Biochemist: The target is copper resistance protein C from Enterobacteriaceae, and the binder is a 76-residue helical minibinder.

Target sequence: MVFGARQLTFLAVIASFTPSTVFAHAHLVSQTPAADVTVTPAPSKLTLSFSEGVEPGFSGVTLNGPQQQKPATGKVQLAAGNAKTLIVPLETVLTAGDWRVDWHVVSVDGHKTHGSYRFHVK

Starting binder: SIIEQLRDFYEELKELTKGFMENDEEYKEGMKEMMKEAKEMLKDVEKKGDKATDEELEELAYVLIRIENIYLNANQ

Computed backbone of the complex, before any changes:
């Protein structure tokens, strides 16, 4: 074991325990279905891609649809090999109408953010 | 050793997050999952000793740092 090199690498990682002076809050970069589009057929999943890595165990969405529907989703997961993209399985078929996605995430830096967007099912 | 330092860090985080895992319904399950992942990774590198790679040690350190970041920011 190269004591000095390993210790320096570990200490460099440890030194990031203090928050950076740059706020690394995750914001939504893209999604499927995209905001304000009309889709047919109804999607079987949502994807949400963020500017930073996110913690799926502390992140989620609420779906709000026509007639005040709020269907439950499946378990939120990261896309394979992509720490910035959440996959939200849909376990019900979304009915035709306007849908609002209210999302909340925790970034890998531990910061909470939230937001919303809409799409339409034809 | 680096492995002993990682064990010490894990034990500190376990103590710091104890109330969090016992009392916060929103954070309880996610924190338990991450602490379990860290514990399993730590046991693996301890078993390997000198055979643990730098990449394995850095991956464990990264999980521990993410746990700490969640803890530090949960009250904000």
């Amino acid at each position: 074991m190269v004591f000095g090199a390993r210790q320096l690498t570990f200490l460099a990682v440890i030194a990031s325990f203090t928050p950076s002076t740059v706020f690394a809050h995750a914001h939504l970069v893209s999604q499927t279905p995209a905001a304000d589009v009309t889709v047919t057929p109804a999607p079987s999943k949502l994807t949400l891609s963020f500017s930073e890595g996110v913690e799926p165990g502390f992140s989620g969405v609420t779906l709000n649809g026509p007639q005040q529907q709020k269907p439950a989703t499946g378990k939120v997961q990261l896309a394979a090999g992509n720490a910035k993209t959440l996959i939200v399985p849909l376990e019900t078929v979304l009915t035709a109408g306007d849908w609002r996605v209210d999302w909340h995430v925790v970034s890998v830096d531990g910061h909470k953010t939230h937001g919303s967007y809409r799409f339409h099912v034809k | 050793s680096i492995i002993e330092q990682l064990r010490d860090f894990y034990e500190e985080l376990k103590e710091l997050t104890k109330g969090f895992m016992e009392n916060d319904e929103e954070y309880k399950e996610g924190m338990k999952e991450m602490m379990k992942e860290a514990k399993e990774m730590l046991k693996d590198v301890e078993k390997k000793g000198d055979k643990a790679t730098d990449e394995e040690l850095e991956e464990l350190a990264y999980v521990l740092i993410r746990i700490e970041n969640i803890y530090l920011n949960a009250n904000q």

Where do they meet?

Structural biologist: Nothing here is measured; structures and binding effects alike are computed. The starting site is the target surface around Glu55, Phe58 and Val108 to Lys112, facing binder helices 2 and 3.

Biochemist: In round one, what does F9Y+E58R+R66Y do to the strength of the complex?

Structural biologist: It is predicted to weaken it greatly, so the starting design stays. Binder Arg66 forms a salt bridge with target Glu55, which tyrosine cannot do. That loss is the likeliest cause, since binder Phe9 and Glu58 have no steady contacts, but the variant cannot be placed reliably.

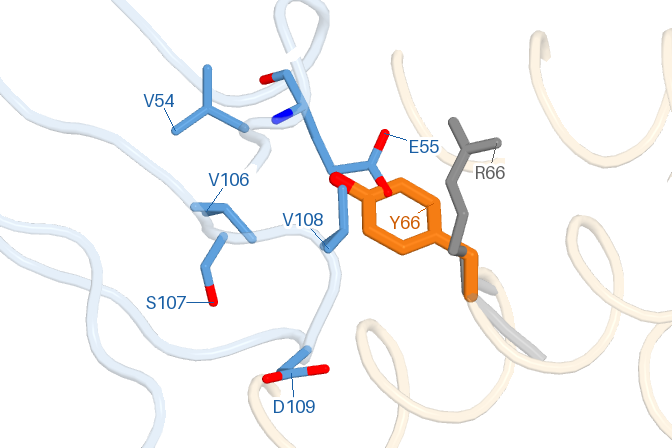
R66Y near target Glu55 and Val108, with the old side chain gray, the new one orange and target residues blue. These views use one predicted model apiece and draw its polar contacts as dashes; the discussion ignores those that don't recur across predictions.

Biochemist: How should Q5M+A61W+N73D compare with the running best?

Structural biologist: Binding is expected to be severely impaired, and the variant is dropped. Binder Asn73 hydrogen-bonds to target His111 and the Asp109 backbone, while the other mutated positions lack steady contacts. Aspartate loses the amide donor and brings negative charge near Asp109. With no dependable pose, though, the bulky tryptophan remains a suspect too.

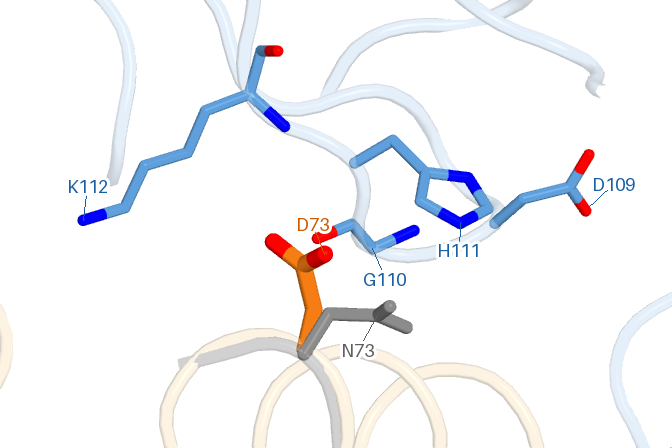
N73D beside target Asp109, Gly110 and His111.

Biochemist: If F9Y+L57H+A61M goes in, what happens to binding?

Structural biologist: Predicted binding stays put, so nothing is kept. The pose shifts: binder Tyr9 and Met61 newly reach target Phe10, Met61 also meets Ile14, and binder Glu12 pairs with target Arg6. Binder position 57 stays out of contact. The added contacts bring no evident benefit.

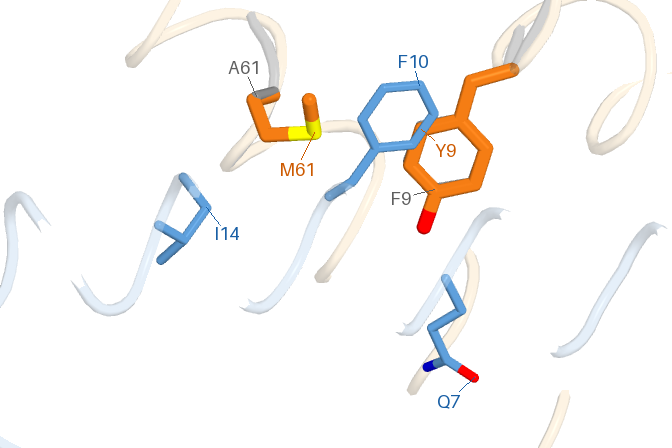
F9Y+A61M near target Phe10 and Ile14.

Biochemist: Briefly, how does F9W+E33W+E68V change binding?

Structural biologist: It leaves modelled binding about as is, and the start remains. In a shifted pose, binder Trp9 and Val68 gain contact with target Phe10, and binder Glu26 hydrogen-bonds to target His104. Binder position 33 loses its faint touch on target Lys75. Again, covering Phe10 appears insufficient.

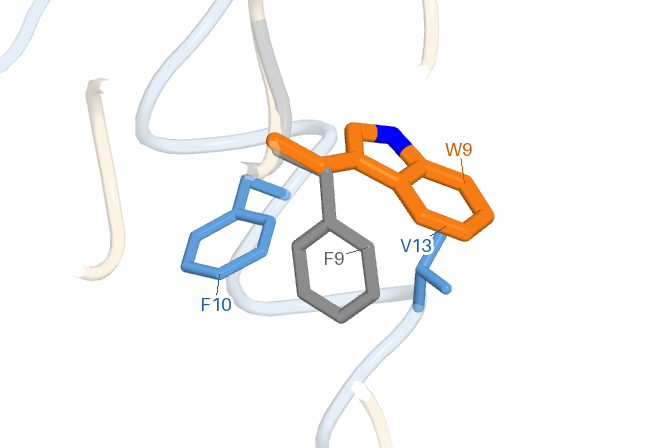
F9W near target Phe10 and Val13.

Biochemist: Assume Q5E is introduced. Is binding predicted to drop?

Structural biologist: No, it is predicted to rise, making this the running best. Binder Gln5, in helix 1, has no steady contact, and Glu5 only grazes target Thr9. However, the pose shifts: binder Glu26 meets target Phe58 and hydrogen-bonds to His104 and the Ser59 backbone, while binder Asn73 loses its bond to target His111. The gain belongs to this mutation, but seems indirect.

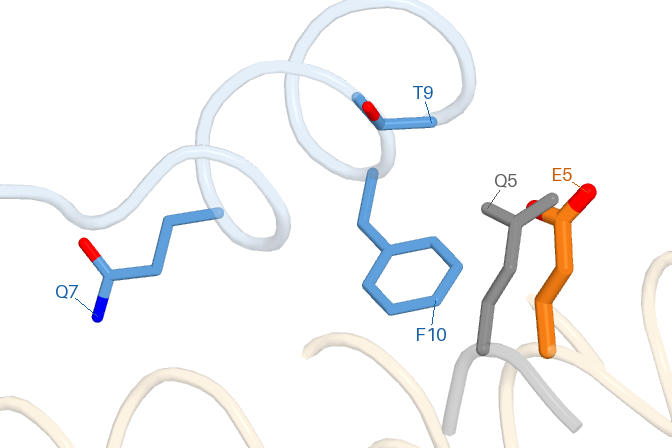
Q5E near target Gln7, Thr9 and Phe10.

Biochemist: What does A61V+R66H+E68Y do to the complex?

Structural biologist: It weakens it sharply in the prediction and is discarded. No trustworthy pose emerges. Binder Ala61 and Glu68 have no steady contacts to lose, whereas histidine, shorter than Arg66 and mostly neutral, probably cannot maintain the bridge to target Glu55.

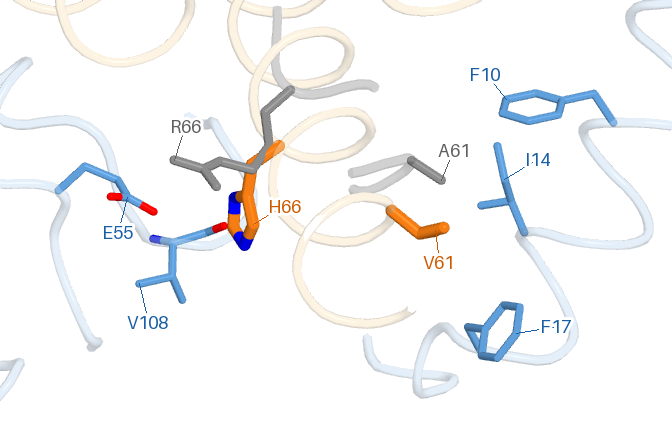
A61V+R66H with target Phe10, Ile14, Glu55 and Val108.

Biochemist: What is expected of M21F+K51E+L72I against the running best?

Structural biologist: Improved binding is expected, and all three carry forward. Binder loop positions 21 and 51 stay off the target, and Ile72 newly brushes target Gln7. Elsewhere, binder Met31, Tyr62 and Ile65 gain contact with target Phe58, Ile14 and Phe10, respectively, while binder Glu26 leaves Phe58. Better hydrophobic burial may help, but no single mutation can be credited.

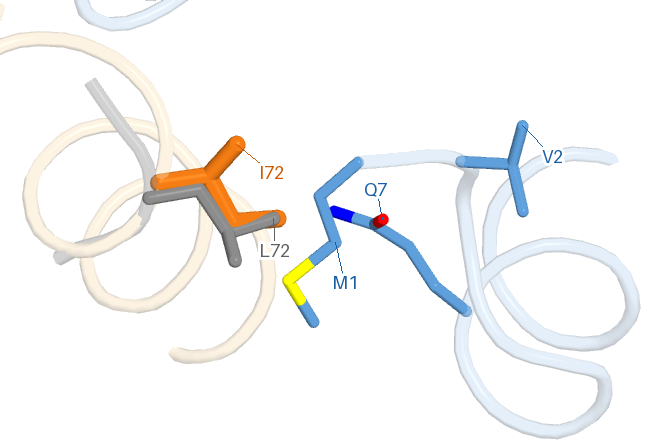
L72I near target Met1, Val2 and Gln7.

Biochemist: What happens with D8K+E55L+R66N?

Structural biologist: Computed binding falls steeply, so the running best stands. The variant has no reliable placement. Asparagine lacks the reach and charge that binder Arg66 offers target Glu55, and binder Lys8 might repel target Arg6, which Asp8 grazes. The binder's own Glu55 has no steady contact to lose.

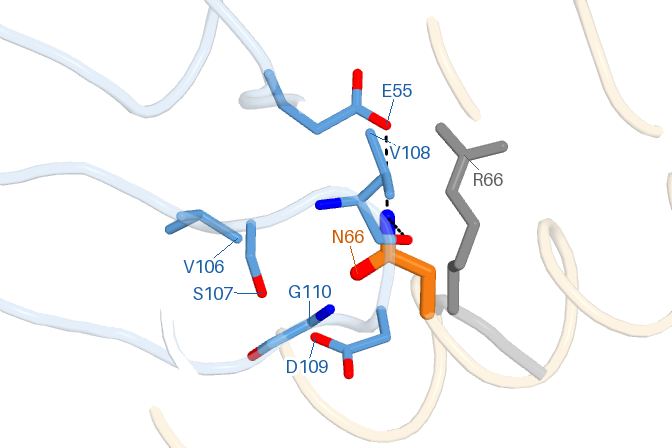
R66N beside target Glu55 and Val108.

Biochemist: What does D8E+E12I+A61M do?

Structural biologist: It leaves predicted binding much the same and is not kept. The salt bridge to target Arg6 passes from binder position 12 to Glu8. Binder Met61 adds target Ile14 to its Phe10 contact, but binder Tyr62 and Ile65 lose contacts on that helix. The trades plausibly cancel.

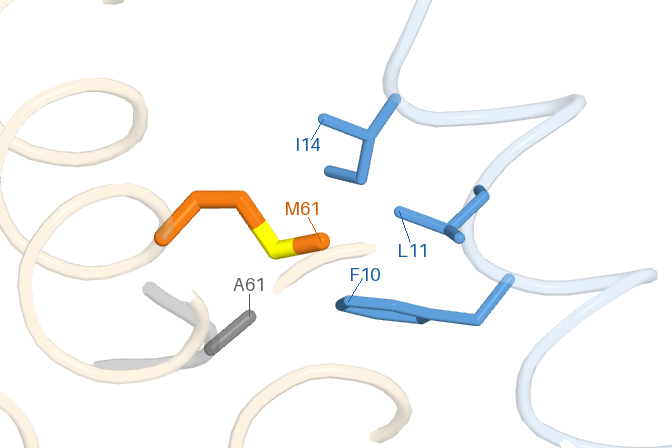
A61M with target Phe10, Leu11 and Ile14.

Biochemist: Suppose the round is Y62K+I65A+R66N. Is binding predicted to drop?

Structural biologist: Yes, by a lot, and it is set aside without a credible pose. Binder Tyr62 and Ile65 normally cover target Ile14, Phe10 and Leu11, nonpolar partners that charged lysine and small alanine suit poorly. The Arg66 bridge goes too. Every replacement of that arginine fares badly, though always alongside other mutations.

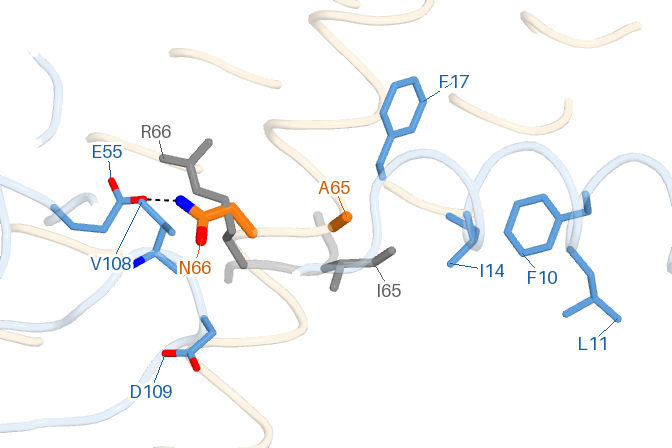
I65A+R66N with target Phe10, Leu11, Glu55 and Val108.

Biochemist: How does L6Y+E55R+I65Q affect the strength of the complex?

Structural biologist: Nothing notable is predicted, so the running best holds. Binder Tyr6 and Gln65 only skim target Phe10, where leucine and isoleucine sit snugly, and binder Arg55 stays clear. Binder Tyr62 loses target Ile14, while binder Glu12 gains target Phe3. This patch seems to tolerate looser packing.

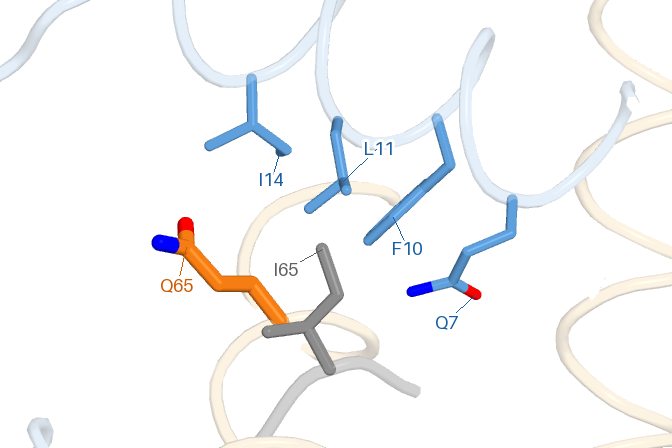
I65Q near target Phe10, Leu11 and Ile14.

Biochemist: What is the expected outcome of L57I?

Structural biologist: Binding is expected to be comparable, and leucine stays. Previously out of contact, this helix 3 position now just reaches target Val13, and binder Glu5 settles against target Phe10. So conservative a swap at the rim apparently matters little.

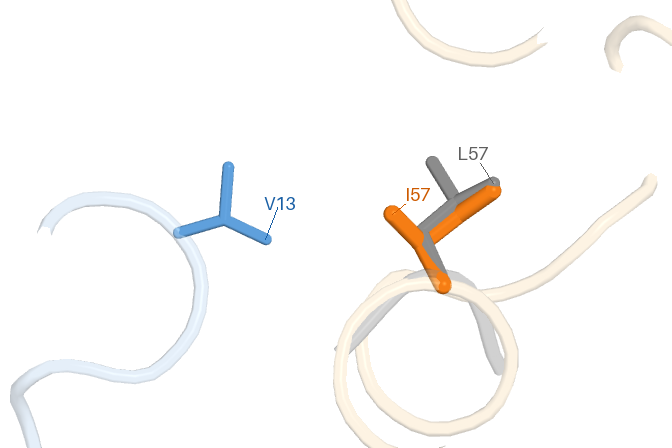
L57I beside target Val13.

Biochemist: And if E12W+Y62M+I65N goes in?

Structural biologist: Predicted binding decreases, and it is rejected. Binder Trp12 trades the bridge to target Arg6 for contact with Gln7 and Phe10, although binder Asp8 takes over that pairing. Binder position 62 moves from target Ile14 to Thr18, and 65 from Phe10 and Leu11 to Ile14. Binder Leu6 also loses Phe10. Poorer hydrophobic matching may contribute, but polar Gln65 is tolerated, so the cause is uncertain.

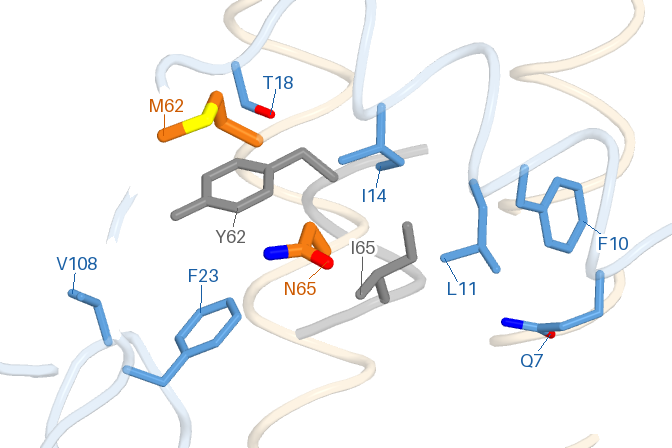
Y62M+I65N with target Phe10, Leu11, Ile14 and Thr18.

Biochemist: How, in short, does I2H+M34A+E58A change binding?

Structural biologist: It badly erodes modelled binding and goes no further. Binder Met34, in helix 2, lies against target Glu55 and Phe58, whereas alanine scarcely reaches Phe58. Binder Ala58 keeps target Phe17 but loses Val13, and binder position 2 loses a glancing contact. Binder Asn69 also loses its hydrogen bond to the target Val108 backbone. A gap at position 34 is a plausible cause, though not isolated.

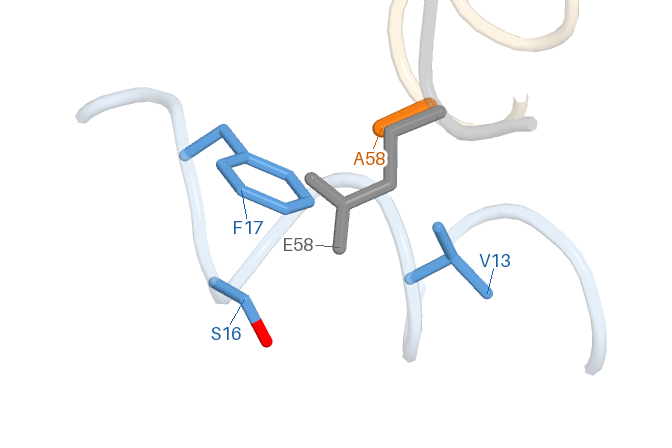
E58A near target Val13, Ser16 and Phe17.

Biochemist: Assume F20L+Y27F+I72L. Is a drop predicted?

Structural biologist: No, a rise is predicted, and this becomes the running best. Binder Phe27 keeps tyrosine's contacts with target Phe58, Val106 and Lys112, and shedding the hydroxyl may suit that largely nonpolar surface. The restored binder Leu72 meets target Val2 instead of grazing Gln7, and loop position 20 stays uninvolved. Binder Tyr62 and Ile65 lose some packing, so the contacts do not fully explain the gain.

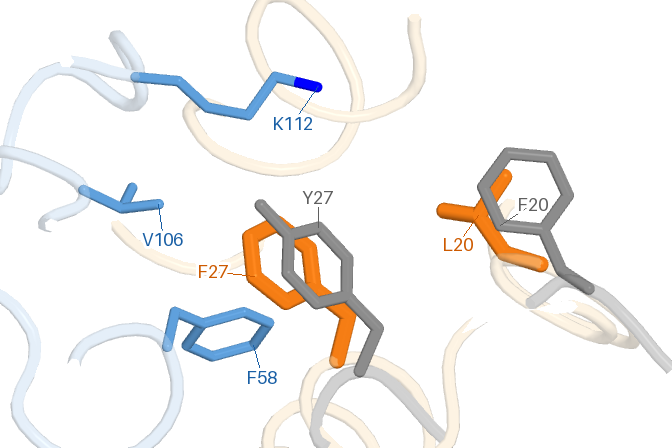
F20L+Y27F with target Phe58, Val106 and Lys112.

Biochemist: What does E58D+N69E+L72F do to the complex?

Structural biologist: It is predicted to weaken it greatly and is not adopted. Binder Asn69 hydrogen-bonds to the target Val108 backbone beside Asp109; glutamate cannot donate that bond and may be repelled. The other mutations could disturb contacts with target Phe17 and Val2, but the pose is too uncertain to tell.

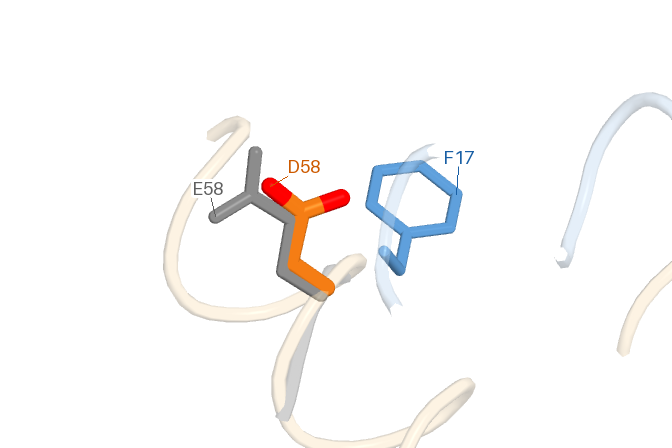
E58D beside target Phe17.

Biochemist: Which design is best overall?

Structural biologist: The one carrying Q5E+F20L+M21F+Y27F+K51E, predicted to be far better than the start, with a confidently modelled interface.

Final binder: SIIEELRDFYEELKELTKGLFENDEEFKEGMKEMMKEAKEMLKDVEKKGDEATDEELEELAYVLIRIENIYLNANQ

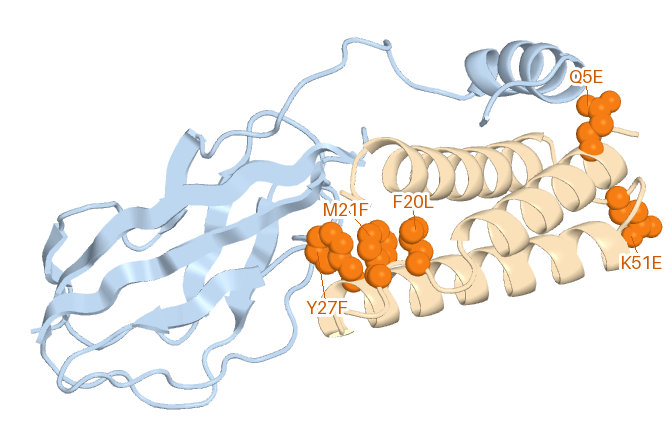
The final complex, with the target pale blue, the binder pale orange and side chains that differ from the start as orange spheres.

Biochemist: So what does this target want from a binder?

Structural biologist: The predictions favor a long positive side chain at binder position 66 for target Glu55, and neutral amides at 69 and 73 for the backbone of target Val108 and Asp109. Around target Phe58 they favor hydrophobic binder residues, namely Phe27, Met31, Met34 and Ile70, with binder Glu26 bonding to target Ser59 and His104. Glutamate at binder position 5 helps, apparently indirectly.

The target helix bearing Phe10 and Ile14 accepts varied partners, and extra bulk there brings no clear gain. The predictions argue against replacing binder Arg66, shrinking Met34, or putting acids at 69 or 73, although each warning rests on combined mutations.